# Side-chain replacements in a minibinder against RamR

The target is the response regulator RamR from Streptomyces coelicolor.

Target sequence: MGEMVRIAVVHDEKLLRSALVQLLRSDDTLDVSSHCLDADGPELSAALPADVCVVDGECLTGPEDAGAGRLRARYGDRLVVLATAKRPGVLRRAFDGGALGLVDKNAPAHRLITAVHTVARGERFLDETLTVALLKGAEMPLTTRELGVLTLASQGAPIAEIAARLHLSRGTVRNYMATAVRKVGARNRVDAIRIVQSAGWT

Starting binder sequence: SKKKKIERVLKVMKENTPRSAKLAREIEEIVKENPTEKFYAFALPIFLALANAHPKKVKKQIFKVLKEPED

Computed backbone of the complex, before any changes:
């Protein structure tokens, strides 16, 4: 009787999902299934029970991503998030969301397998390369309101639309925008949007 | 203090392998650039996560430092 750790691989892109499944199945102590993080939730709801979920951090982006909430509701903190040091906002969001595992996408395969076993024990796993990136991004300088304003502006929303959607006055939106530009060290709004997007904060 | 705990964990890492020492020096520079209690509070749980990447003896030393009461 072997000790099997049940793994759910969740990824929106079929090729990458299959590759992750094949990699994890190279360890015969892992019982691996895969799912799409899709909108309707019946696929995730029908998913087999698992001890650990492996998910790409880029699949959890977006301001109102219900998928991240459903993964946490089903798997708790038993998440291993695949991330890159070049996207500290994604990394910070995964860490703050309580995921126990953060694995560098550039790490060798055995590191992911080690991370899965560590997280299955309820222990936290964090790749060293991601540690530096996480610490450097520790003080994203924007408040939730300021980031929200920049995010909507990046989608092309005019100030009036932003104000309506966030339930704020236009004057307040302009103030949040100006403050956000200053806080990220940007020359202007376009530059601020580029900085925030490049770091993965939006 | 949280700052003192961080400094002691970094000392443990510096006295370990050359790889661990290199990482500790890099983190030390980031800590010096962020001398706030908010940053220290954020950084401490990251050291808990890092401890699992170290050999059992060093992991135990790191956990011992992190579990000490604050001054």
């Amino acid at each position: 009787m072997g000790e099997m750790v049940r793994i759910a691989v969740v990824h929106d892109e079929k090729l990458l999902r299959s590759a992750l499944v094949q990699l994890l199945r190279s360890d015969d102590t892992l019982d691996v299934s895969s799912h799409c993080l899709d909108a309707d939730g019946p696929e995730l709801s029908a998913a087999l029970p698992a001890d650990v979920c492996v998910v790409d951090g880029e699949c959890l982006t977006g301001p109102e991503d219900a998928g991240a909430g459903r993964l946490r509701a089903r798997y708790g903190d038993r998440l291993v998030v695949l991330a890159t040091a070049k996207r500290p906002g994604v990394l910070r969001r995964a860490f703050d969301g309580g995921a126990l595992g953060l694995v560098d996408k550039n790490a060798p395969a055995h590191r992911l397998i080690t991370a899965v076993h560590t997280v299955a024990r309820g222990e936290r796993f964090l790749d060293e390369t991601l540690t530096v990136a996480l610490l450097k991004g520790a003080e994203m300088p924007l408040t939730t309101r300021e980031l929200g304003v920049l995010t909507l502006a990046s989608q092309g929303a005019p100030i009036a639309e932003i104000a309506a959607r966030l339930h704020l006055s236009r004057g307040t939106v302009r103030n949040y925008m100006a403050t956000a530009v200053r806080k990220v060290g940007a020359r202007n709004r376009v530059d601020a949007i580029r900085i925030v997007q490049s770091a993965g904060w939006t | 203090s949280k700052k003192k705990k961080i400094e002691r964990v970094l000392k443990v890492m510096k006295e370990n392998t050359p790889r661990s020492a290199k990482l500790a020096r890099e983190i030390e520079e980031i800590v010096k650039e962020n001398p706030t209690e908010k940053f220290y509070a954020f950084a401490l749980p990251i050291f808990l996560a890092l401890a699992n990447a170290h050999p059992k003896k060093v992991k135990k030393q790191i956990f011992k430092v992190l579990k000490e009461p604050e001054d």

All structures and binding effects described here are computed rather than measured, and may be mistaken.

1. In the presence of Ile30Phe, predicted binding to the target appears greatly diminished relative to the starting design, which is the first reference. In binder helix 2, Ile30 rests against the target's Val132, Leu135 and Lys136. The variant cannot be placed on the target with confidence, so its contacts are unknown, although an aromatic ring may be too bulky here. Ile30 stays.

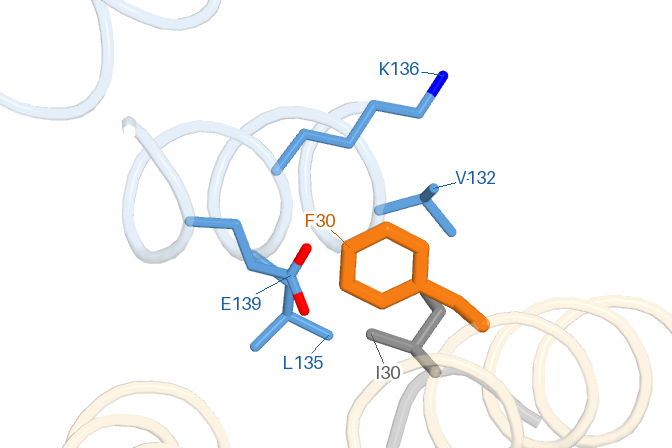
Ile30Phe, with the old side chain in gray, the new one in orange, and target residues Val132, Leu135, Lys136 and Glu139 in blue. Throughout, dashed lines are the polar contacts of just the one model drawn; a bond that most other predictions lack is treated as absent in the text.

2. As long as Arg19Asn, Ala49Asp and Ala53Arg are included together, the binder is expected to underperform the reference. Asn19 gives up a salt bridge to target Glu128. In helix 3, Asp49 hydrogen-bonds to the backbone of target Leu126 but loses alanine's contact with Arg124, while Arg53 brings a positive charge near target Arg111. Binder Asn52 also loses its hydrogen bond to the target's Arg124 backbone. Any of these changes could contribute, and no replacement is kept.

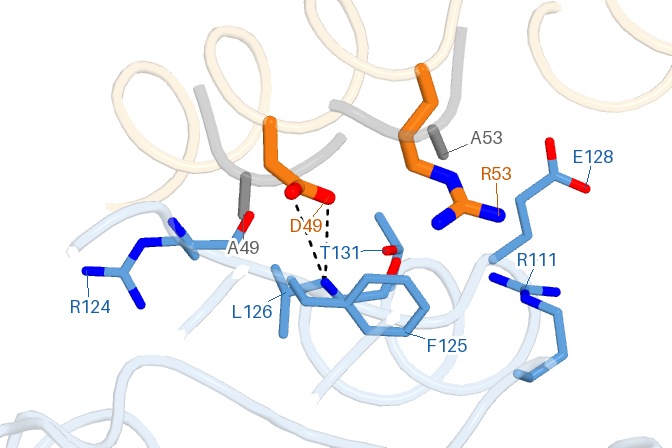
Ala49Asp and Ala53Arg beside target residues Arg111, Arg124, Leu126 and Glu128.

3. With Ala53Tyr and His54Glu, computed binding comes out about equal to that of the reference. Tyr53 reaches target Leu126 and Glu128 and hydrogen-bonds to the Leu126 backbone, where alanine has no stable contact. In the adjoining loop, His54 only grazes the target, and Glu54 makes no lasting contact. Binder Leu50, Asn52 and Lys59 lose interactions, which may offset the gains. The reference is unchanged.

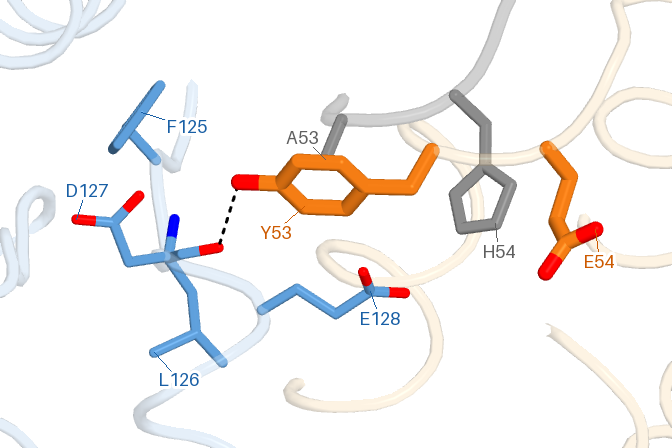
Ala53Tyr and His54Glu beside target residues Phe125 to Glu128.

4. In summary, Pro45Trp is predicted to be a neutral change. Pro45, in helix 3, scarcely reaches target Phe95 and Arg124, whereas tryptophan lies against both. However, binder Phe42 and Ile46 surrender some of their hydrophobic contacts, suggesting that the large ring redistributes packing without improving it. The replacement is set aside.

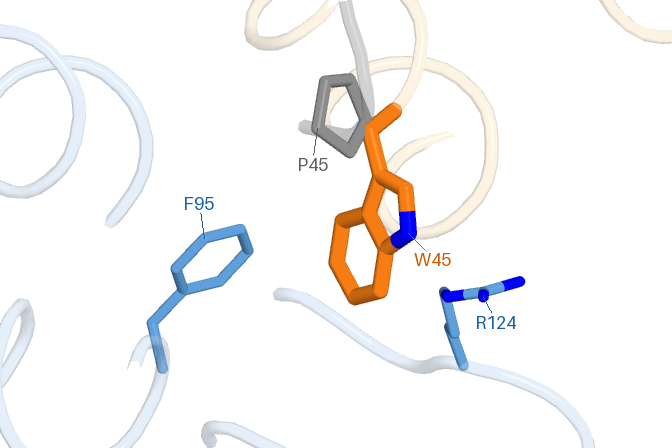
Pro45Trp with target residues Phe95 and Arg124.

5. Consider Leu23Arg with Phe42Trp, a pair that tends to leave modelled binding alone. Arg23 preserves leucine's contact with target Glu128 and adds a hydrogen bond to its backbone. Trp42, in helix 3, covers the same target residues as phenylalanine (Arg92, Phe95, Leu134, Leu135 and Ala138) and hydrogen-bonds to target Asp96. Loss of the binder's Arg19 salt bridge and Asn52 hydrogen bond may cancel these additions. Neither replacement is retained.

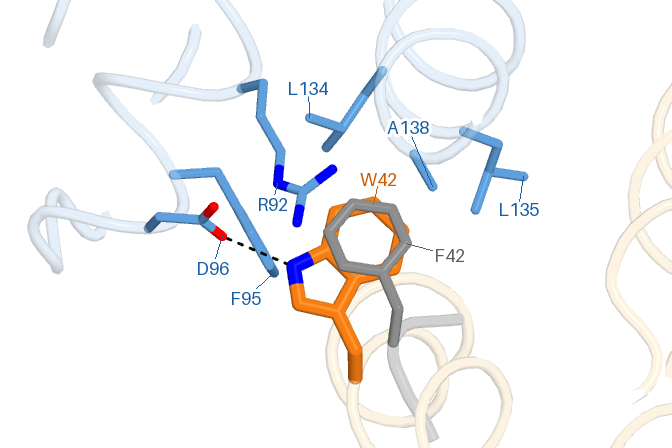
Phe42Trp among target residues Arg92, Phe95, Asp96, Leu134, Leu135 and Ala138.

6. In the presence of Pro45Asp, predicted binding appears greatly enhanced. Aspartate settles against target Phe95, which proline only brushes, but this contact hardly explains so large an effect. Removing proline may regularize helix 3, yet tryptophan removes it too without benefit. A plausible inference is that a small, negative side chain suits the neighborhood of the target's positive Arg124. This variant becomes the reference.

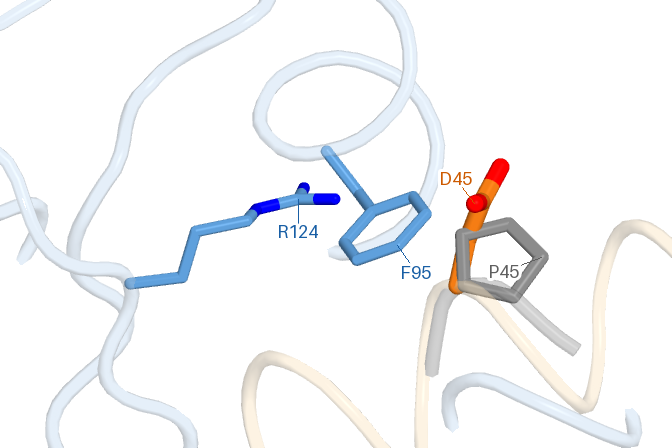
Pro45Asp with target residues Phe95 and Arg124.

7. As long as it carries Phe39Ile and Asn52Lys, the binder is expected to fall far short of the reference. Both sites lie in helix 3: Phe39 meets target Leu135, while Asn52 touches target Thr118 and hydrogen-bonds to the Arg124 backbone. No reliable arrangement of the complex emerges for the variant, and the two effects cannot be separated. Both replacements are dropped.

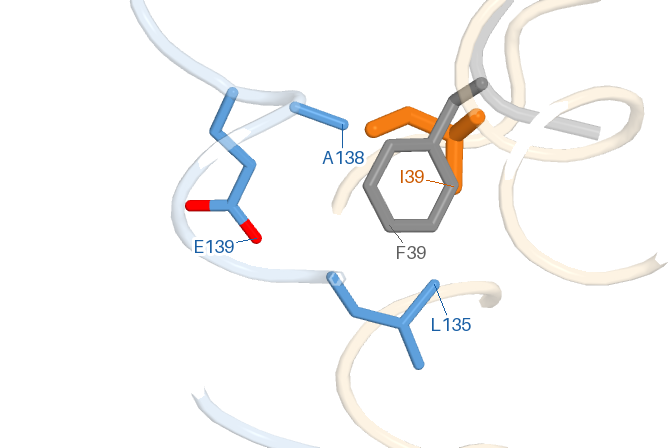
Phe39Ile near target residues Leu135, Ala138 and Glu139, with the old binder superimposed on the new pose.

8. With Phe42Lys, Ala53Ser and His54Leu, computed binding comes out roughly level with the reference. Lys42 abandons phenylalanine's hydrophobic packing and sits near the like charge of target Arg92. Ser53 keeps a contact with target Phe125 and adds a hydrogen bond to the Leu126 backbone, while Leu54 touches target Glu128 without histidine's hydrogen bond. New packing by binder Leu50 and Asn52 may help balance the losses. The reference stands.

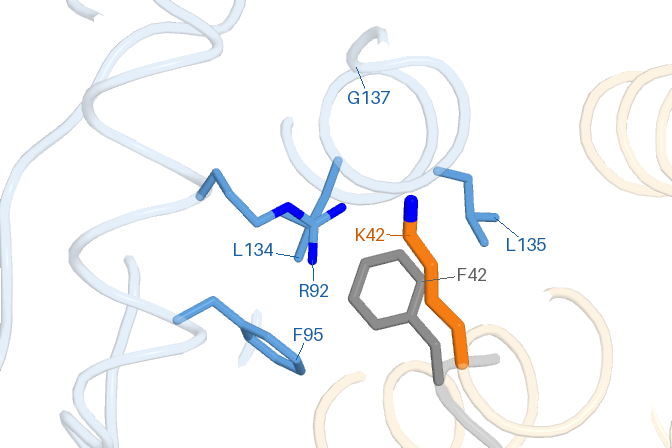
Phe42Lys among target residues Arg92, Phe95, Leu134 and Leu135.

9. Taken together, Ile30Val, Ala43Thr and His54Leu amount to a slight predicted improvement. The shorter Val30 releases target Val132 but holds Leu135 and Lys136. Thr43, in helix 3, rests on target Leu135, which alanine hardly reaches, and Leu54 again keeps only the packing against target Glu128. Closer coverage of Leu135 may help, although no single replacement can be credited. All three enter the reference.

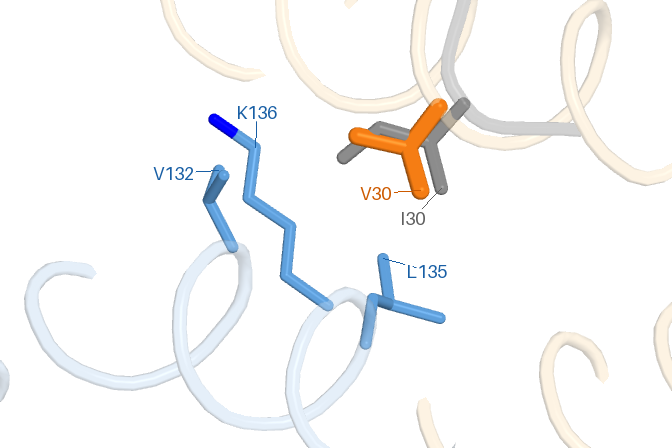
Ile30Val with target residues Val132, Leu135 and Lys136.

10. Consider Ile46Val and Leu48Asp, which together tend to improve modelled binding slightly. In helix 3, Val46 retains contact with target Phe95, Leu134 and Leu135 while losing Leu126. Asp48 forms a salt bridge with target Arg124, which leucine merely skims. The charge pair is a likely contributor, though it is not tested alone. Both replacements are carried forward.

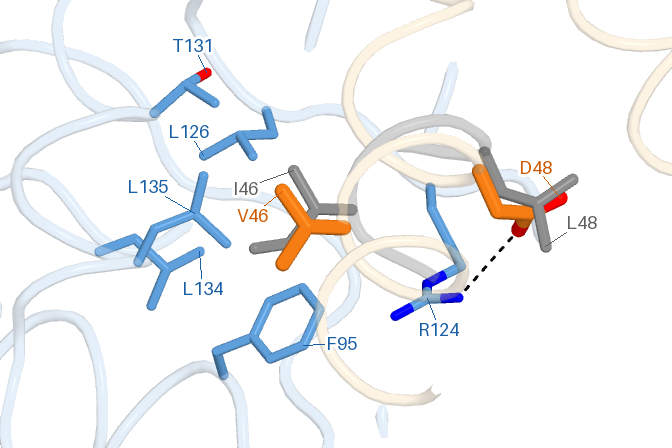
Ile46Val and Leu48Asp with target residues Phe95, Arg124, Leu126, Leu134 and Leu135.

11. In the presence of Ala49Asn, predicted binding appears diminished. Ala49 lies against target Arg124, and its backbone hydrogen-bonds to that of target Leu126. Asparagine keeps both interactions and adds packing against target Phe95 and Leu126, but binder Lys38 loses its salt bridge to target Glu139. Where the backbones approach so closely, a larger side chain may shift the helix. Alanine is retained.

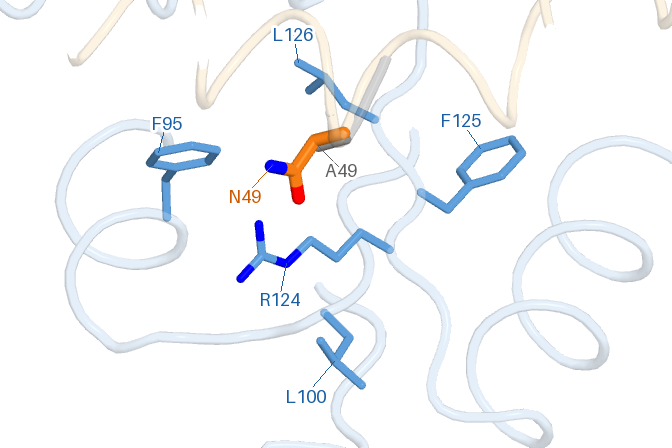
Ala49Asn with target residues Phe95, Arg124, Phe125 and Leu126.

12. As long as Asn52Asp and Ala53Ser are both present, the binder is expected to trail the reference. Aspartate lacks the amide donor of asparagine, so the hydrogen bond to the target's Arg124 backbone disappears, and its negative charge lies near target Glu123. Ser53 adds hydrogen bonds with target Arg111 and Leu126. Since Ser53 also occurs in the neutral variant 8, Asp52 is the likelier cause. Neither is adopted.

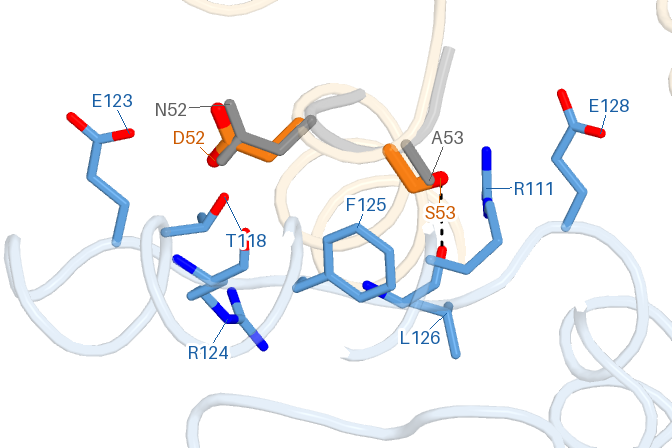
Asn52Asp and Ala53Ser with target residues Arg111, Thr118, Glu123, Arg124 and Leu126.

13. With Arg19Tyr, Val30Tyr and Leu50Val, computed binding comes out weaker than for the reference. Tyr19 exchanges the salt bridge to target Glu128 for packing against Glu128 and Thr129. Tyr30 gains target Val132 but leaves Leu135, as does binder Val46, while Val50 adds contacts with target Leu126 and Thr131. The binder's Lys38 salt bridge is also lost. The added packing apparently fails to compensate, and the reference is kept.

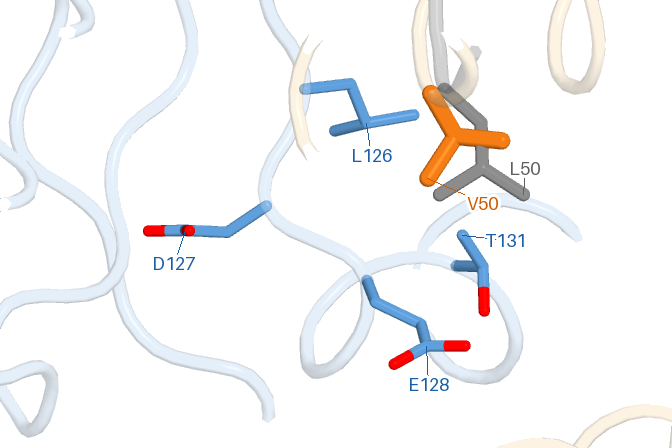
Leu50Val with target residues Leu126, Asp127, Glu128 and Thr131.

14. In summary, Asn52Leu is a large predicted setback. Leucine is close to asparagine in size and touches target Arg124, but its side chain cannot hydrogen-bond to that residue's backbone. The neighboring backbone bond between binder Ala49 and target Leu126 disappears as well. This single replacement suggests that the amide anchors this part of helix 3, and Asn52 stays.

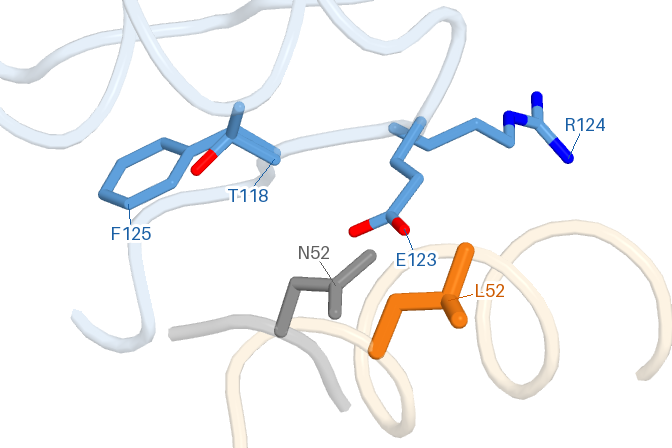
Asn52Leu with target residues Thr118, Glu123, Arg124 and Phe125.

15. Consider Val46Leu with Asn52Tyr, a combination that tends to worsen modelled binding greatly. Leu46 extends valine's contacts to target Leu126 and Thr131. Tyr52 lies against target Glu123 and Arg124 but forfeits the Thr118 contact and the hydrogen bond to the Arg124 backbone. The parallel with variant 14 points to position 52, although Leu46 may contribute. Neither replacement is kept.

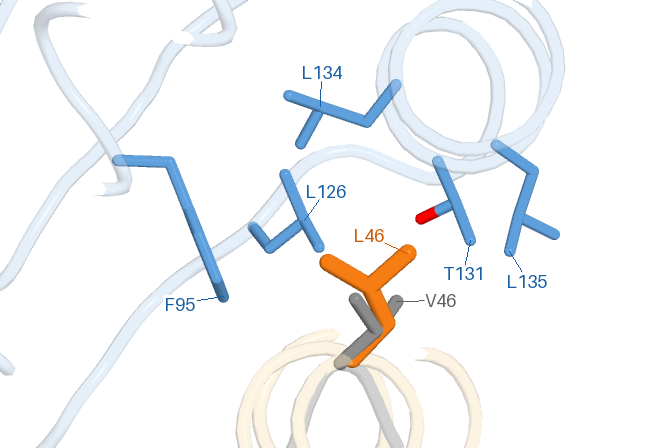
Val46Leu with target residues Phe95, Leu126, Thr131, Leu134 and Leu135.

The best design overall is variant 10, which carries Ile30Val, Ala43Thr, Pro45Asp, Ile46Val, Leu48Asp and His54Leu. Its interface is modelled with confidence, and its predicted binding is far better than that of the starting design.

Final binder sequence: SKKKKIERVLKVMKENTPRSAKLAREIEEVVKENPTEKFYAFTLDVFDALANALPKKVKKQIFKVLKEPED

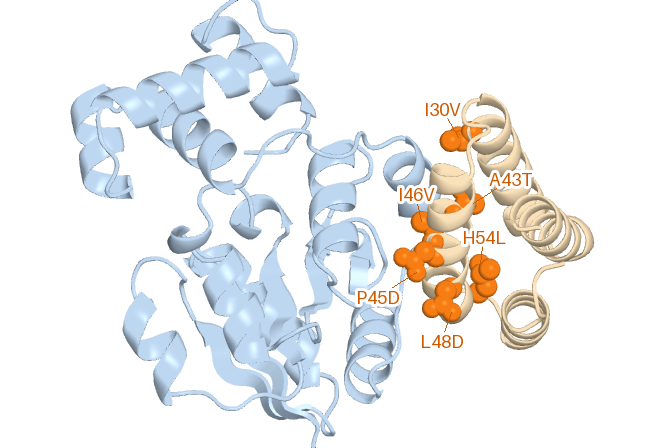
The final complex, with the target in pale blue, the binder in pale orange, and side chains that differ from the start as orange spheres.

The predictions favor a binder whose helix 3 engages the target loop around Arg124. Aspartates at binder positions 45 and 48 both form salt bridges with that arginine in the final model, and Asp45 provides the clearest gain. Alongside them, the preferred residues are a small alanine at 49 and an asparagine at 52, which hydrogen-bond to the loop's backbone through main chain and side chain respectively.

The favored design also covers target Phe95, Leu134 and Leu135 with hydrophobic side chains at binder positions 27, 30, 39, 42 and 46, although position 42 tolerates substantial change in the combinations tried. Binder Arg19 and Lys38 flank this surface, pairing with target Glu128 and Glu139. The predictions disfavor replacing Asn52, enlarging Ala49 and placing an aromatic ring at position 30; removing Arg19 is suspect but never tested alone. Added contacts bring little predicted benefit when they displace these established interactions.